Q: What surface of the target does this minibinder cover?

A: The target is a DsrE family protein from Candidatus Aramenus sulfurataquae. The binder's first strand pairs with target strands on either side, while its third helix covers a neighbouring, largely helical patch.

Q: The target sequence is: MPEAQIEVVFHQDAIKGLTKDSEYKDAIRELLSKGIGVMACRNSMNAFSLKEEDLLGNVKVVKSGVAEIVRKQAEGWIYLRL

The 78-residue starting binder is: QRRIIIMVDPGFAPVEATDPNDPVAIRQRALARLISDDNELERRVRALLEAAGAYRPSGSWPRNLERAIRIVREILAQ

Backbone model:
Amino acid sequence: MPEAQIEVVFHQDAIKGLTKDSEYKDAIRELLSKGIGVMACRNSMNAFSLKEEDLLGNVKVVKSGVAEIVRKQAEGWIYLRL
Amino acid sequence: QRRIIIMVDPGFAPVEATDPNDPVAIRQRALARLISDDNELERRVRALLEAAGAYRPSGSWPRNLERAIRIVREILAQ
């Protein structure tokens, strides 16, 4: 499946993994370089006093991570629940 | 062309631990059934994680992030 489209949404405490000082920054940059959508939940960012400038480059922000999951499922995306 | 969305959060819990009668949970299950009738990919990935002992309901976001990265890499390798 070489043309799979993948989006990963970060919610609650997990948005800490998307910051410039994150232990996971190189892994996240790898995903971004492969065209993976990486989304941060703004409501979660607000809860942890994080701004867009604190995030790795090319991370996208959505108003609500849960709403993004619902929206994508309505568009035909398969939700892979961990 | 498969389109896959994954959520990483620390509040991952078993369905039983999160109220199964939560209106959001009910709608999520119903919507998933209406929009995606074929969840074979999810079943295969979940089974692989369970067999490896890597899948657990947990409140640990770093562990869930590491798991998501591994799964994405495996999907891209197919």

How are its mutants assessed?

A: The structures, and every verdict on whether a mutation helps, harms or preserves binding, are computed rather than measured.

Q: What does W61I do in the binder's third helix?

A: W61 rests against target D13, A14, K16, G17 and Y24. Predicted affinity is lower with isoleucine. No reliable complex emerges, probably because a small branched side chain cannot span the surface that the broad ring covers.

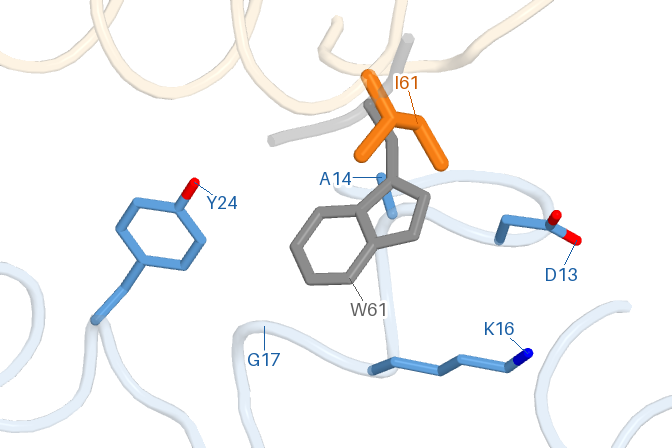
W61I beside target D13, A14, K16, G17 and Y24, with the old side chain gray, the new one orange and target residues blue. Each close-up shows one of several predicted models, with close polar atoms joined by dashes; some don't hold up in repeat predictions, and the text doesn't count them.

Q: What about F12L/R46H?

A: Binder loop residue F12 grazes target R81, and R46 in the second helix has no lasting contact. Predicted affinity is about the same. Neither replacement engages the target, and the starting design remains the running best.

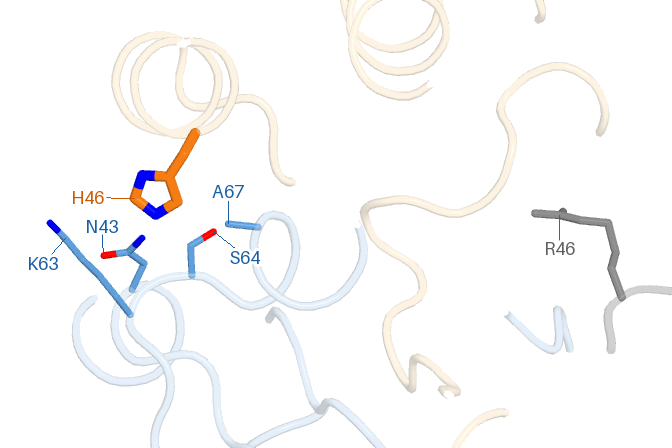
R46H near target N43, K63, S64 and A67, with the old binder laid onto the new pose.

Q: And P10N/A32Q/I35Q?

A: Only P10, in the loop after the binder's first strand, has steady contacts, with target Q12 and D13. This mutant has higher predicted affinity and becomes the running best. N10 hydrogen-bonds to both residues. Asparagine offers donors that proline lacks, a plausible explanation, though its effect is not separated from the glutamines'.

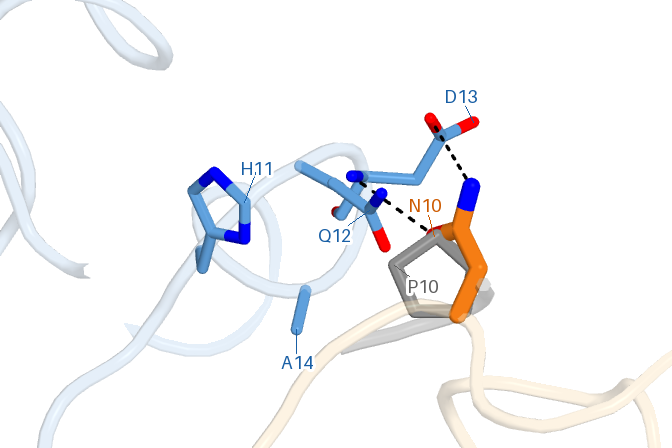
P10N with target H11, Q12, D13 and A14.

Q: How does I6L/R67N compare with that?

A: Binder I6 pairs its backbone with target E7 and V9 and touches L80 and L82; R67, in the third helix, also meets L82. Predicted affinity is essentially unchanged, so neither mutation is kept. Leucine, similarly hydrophobic, preserves the strand's contacts, while N67 lets go of the target.

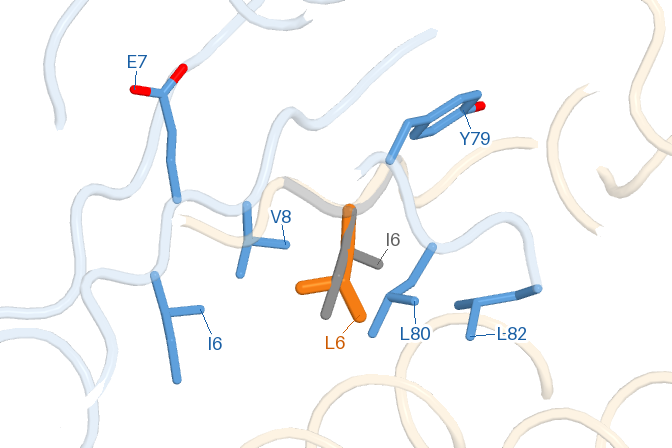
I6L among target E7, V8, L80 and L82.

Q: What happens with R67E alone?

A: Again the arginine starts against target L82. Here predicted affinity is lower, and glutamate only brushes that leucine. Since the asparagine mutant loses the contact without evident cost, the negative charge may be responsible, but the contacts do not show how.

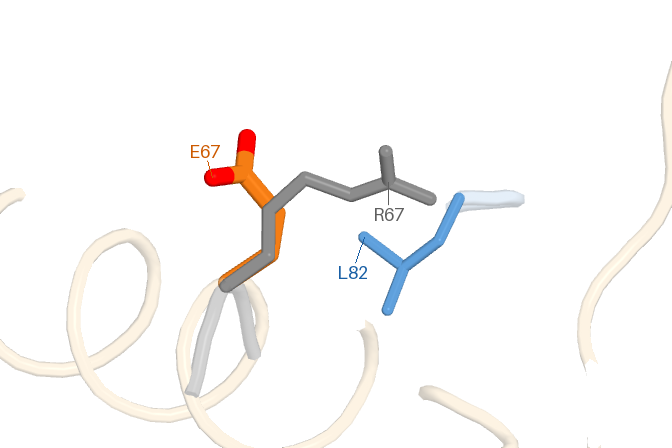
R67E beside target L82.

Q: What of I4W/I6Y?

A: These binder strand residues pair with the backbone of target Q5, E7 and V9, and both touch L80. The mutant comes out lower in predicted affinity, with no dependable placement. One or both aromatic rings may be too bulky for the closely paired strands.

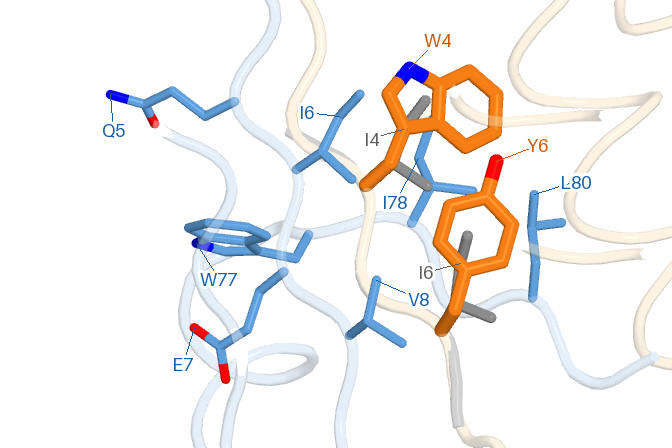
I4W/I6Y amid target Q5, E7, W77, I78 and L80.

Q: And R3I/V8Y/F12W?

A: On the binder's strand, R3 lies against target Q5 and W77 and hydrogen-bonds to the E75 and I78 backbones, while V8 pairs with V9 and H11 and touches F10 and A14. Binder F12 meets target R81. Predicted affinity is lower, and the arrangement is uncertain. Lost arginine contacts or crowding by the larger rings could each contribute.

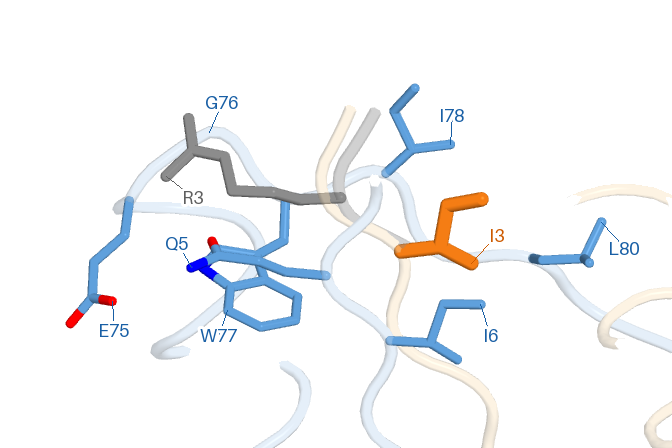
R3I with target Q5, E75, W77 and I78.

Q: What comes of V15A/V24L/P62E?

A: The binder's valines, in a loop and the first helix, have no stable target contact; P62 in the third helix skims target Y24. Higher predicted affinity makes this the running best. E62 sits more fully against Y24, perhaps through its longer side chain, although any of the three mutations could matter.

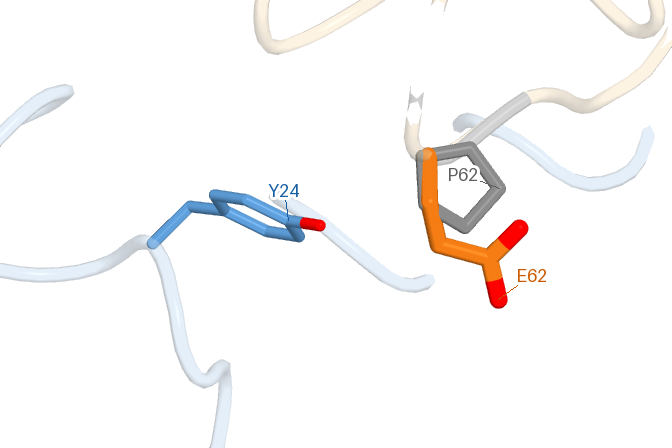
P62E beside target Y24.

Q: How does I4T/I6L/N10H fare?

A: Both binder isoleucines pair with the target strand and touch L80, and N10 hydrogen-bonds to target Q12 and D13. Predicted affinity is far lower, and no trustworthy complex results. I6L is tolerated in an earlier mutant, so suspicion falls on the more polar T4 or the loss of asparagine's bonds.

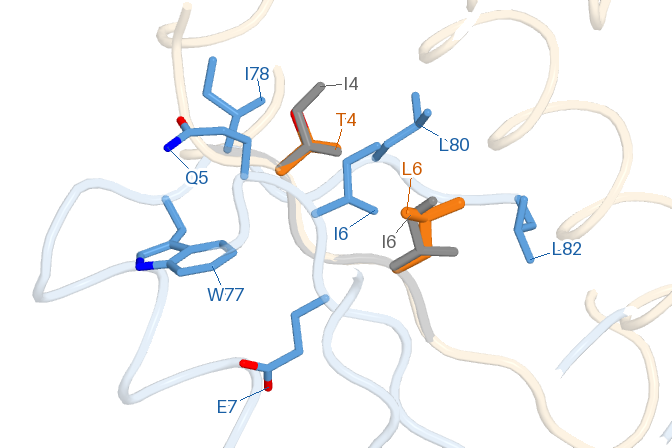
I4T/I6L near target Q5, E7, L80 and L82.

Q: What about E62V/R73G?

A: In the binder's third helix, E62 touches target Y24 and R73 forms a salt bridge with target E30. The pair gives lower predicted affinity. V62 still reaches Y24, but the bridge disappears and binder E66 loses its hold on Y24. Glycine may also loosen the helix.

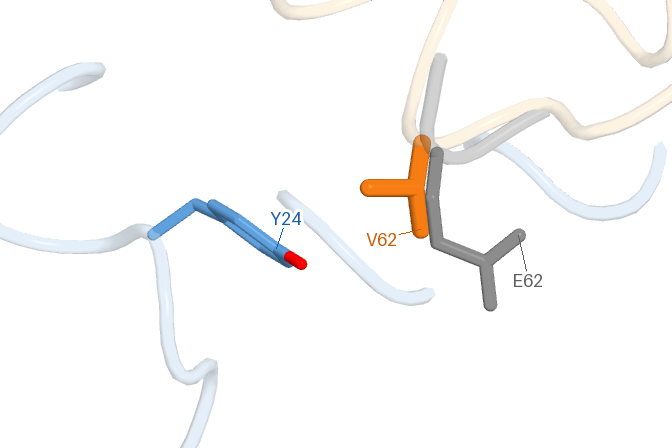
E62V beside target Y24.

Q: And D9V/Q32S?

A: Binder loop residue D9 lies against target H11 and Q12; Q32 in the first helix has no steady partner at this stage. Predicted affinity is lower. Valine keeps those contacts, but neighbouring N10 loses hydrogen bonds to Q12 and the D13 backbone, suggesting a displaced loop.

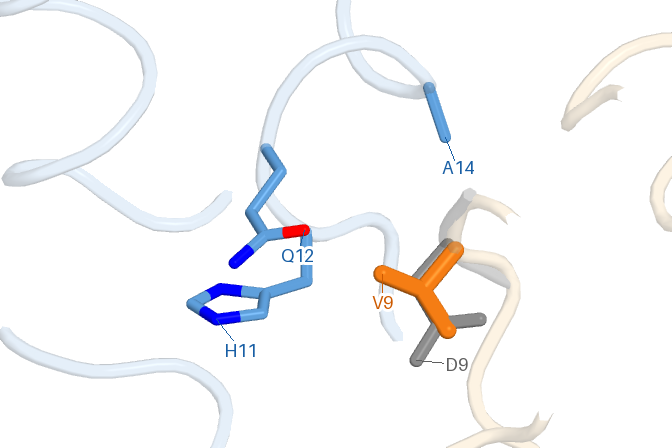
D9V with target H11, Q12 and A14.

Q: What does D9S/S36T do?

A: D9 again starts against target H11 and Q12, while binder loop residue S36 has no regular contact. Predicted affinity is higher, and both mutations join the running best. S9 hydrogen-bonds to H11 and Q12, the T36 backbone bonds to target R71, and binder A13 and P14 gain contacts. A small hydroxyl may suit this polar spot better than aspartate or valine, though neither mutation is tested alone.

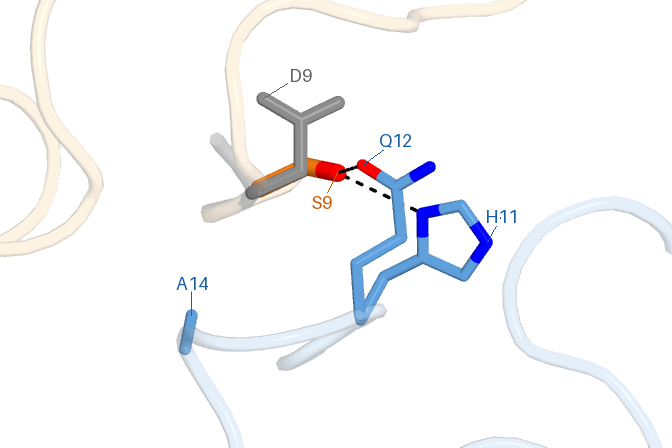
D9S with target H11, Q12 and A14.

Q: How about A15V/A17K/E42D?

A: The binder's loop alanines now make backbone hydrogen bonds to target Q73. E42, in the second helix, bonds to target N43 and S64 and touches V66. This mutant's predicted affinity is far lower. All three positions disengage, and binder S9 loses its hydrogen bonds. Aspartate may be too short, and larger side chains may unsettle the loop.

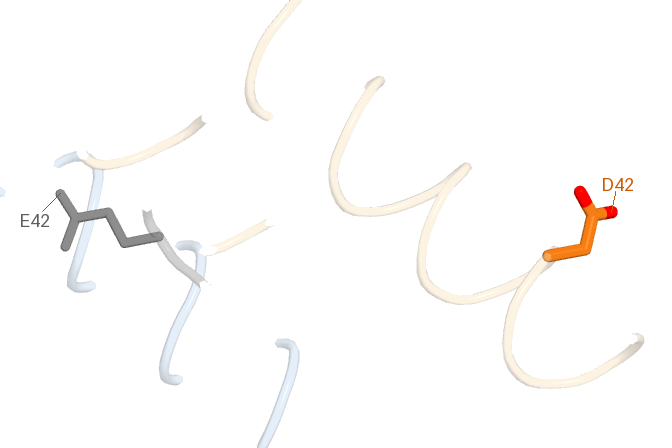
E42D, with the old binder laid onto the new pose and no target residue near enough to draw.

Q: And M7N?

A: M7, on the binder's strand, touches target H11, G65, V66 and I69. With asparagine, predicted affinity is higher, giving a new running best. N7 lies against target Y79 and R81, pairs backbones with L80 and hydrogen-bonds to the L82 backbone. The smaller polar residue apparently lets the strand pair further along the target's end.

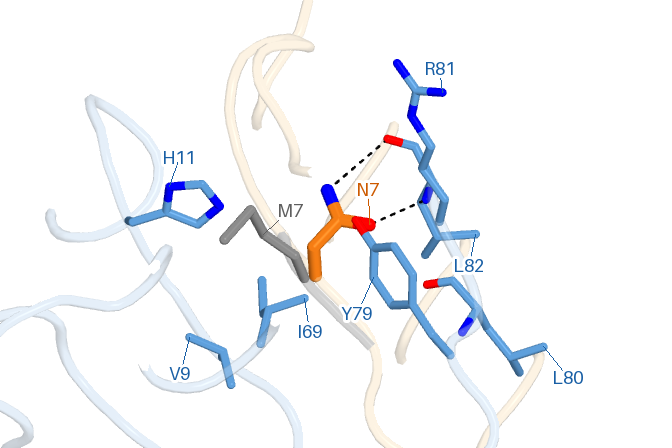
M7N among target H11, I69, Y79, L80, R81 and L82.

Q: What happens with I5M/I69V?

A: Binder strand residue I5 nestles among target E7, V9, E68, I69, K72, W77 and Y79; the binder's own I69, in the third helix, touches target A27. Predicted affinity is much lower. Valine retains A27, but M5 loses E7, E68 and W77, and binder P14 leaves target V66, I69 and V70. Branched isoleucine probably fills the pocket better than flexible methionine, though I69V may contribute.

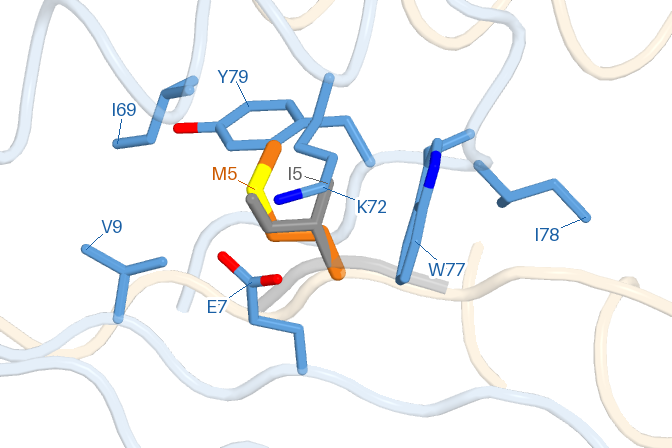
I5M within target E7, V9, I69, K72, W77 and Y79.

Q: And D38Y?

A: D38, in the binder's second helix, touches target K63 and A67 and forms a salt bridge with R71. Tyrosine leaves predicted affinity far lower, without a credible bound structure. It likely sacrifices the charge pairing while adding bulk.

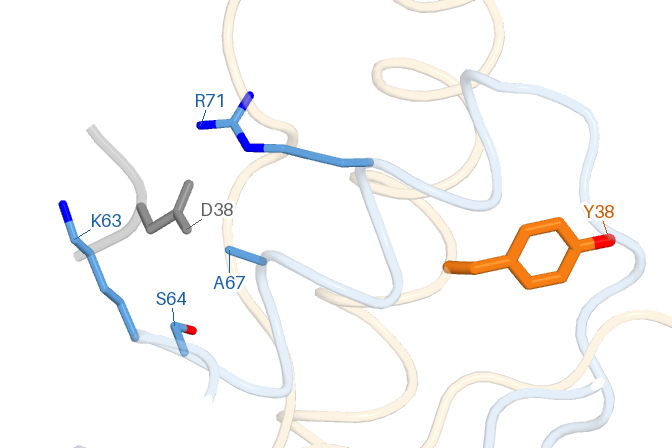
D38Y near target K63, S64, A67 and R71, with the mutant laid onto the earlier design's pose.

Q: Which design is best overall?

A: The one carrying M7N/D9S/P10N/V15A/V24L/A32Q/I35Q/S36T/P62E, with a confidently modelled interface and far higher predicted affinity than the start. Its sequence is: QRRIIINVSNGFAPAEATDPNDPLAIRQRALQRLQTDDNELERRVRALLEAAGAYRPSGSWERNLERAIRIVREILAQ

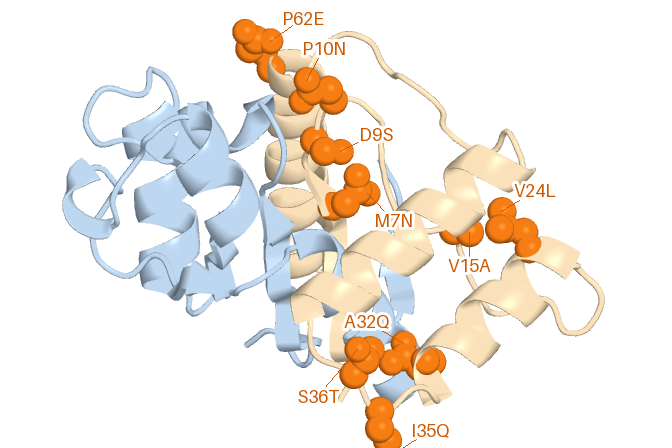
The final complex, with the target pale blue, the binder pale orange and side chains that differ from the start as orange spheres.

Q: What does this target want from a binder?

A: The predictions favor a strand paired on both edges, with moderately sized hydrophobic side chains at binder positions 4, 5, 6 and 8, especially isoleucine at 5. They favor small polar residues at 7, 9 and 10, bonding to the target's end and its H11 to D13 stretch.

Around that core, they favor broad W61 against the target's helical patch, acidic D38 facing target R71, long E42 reaching target N43 and S64, basic R73 facing target E30, and small residues at 15 and 17. They disfavor aromatic bulk in the strand or at 38, and negative charge at 67. The evidence is most direct at 7, 38, 61 and 67; the other preferences are inferred from combined mutations.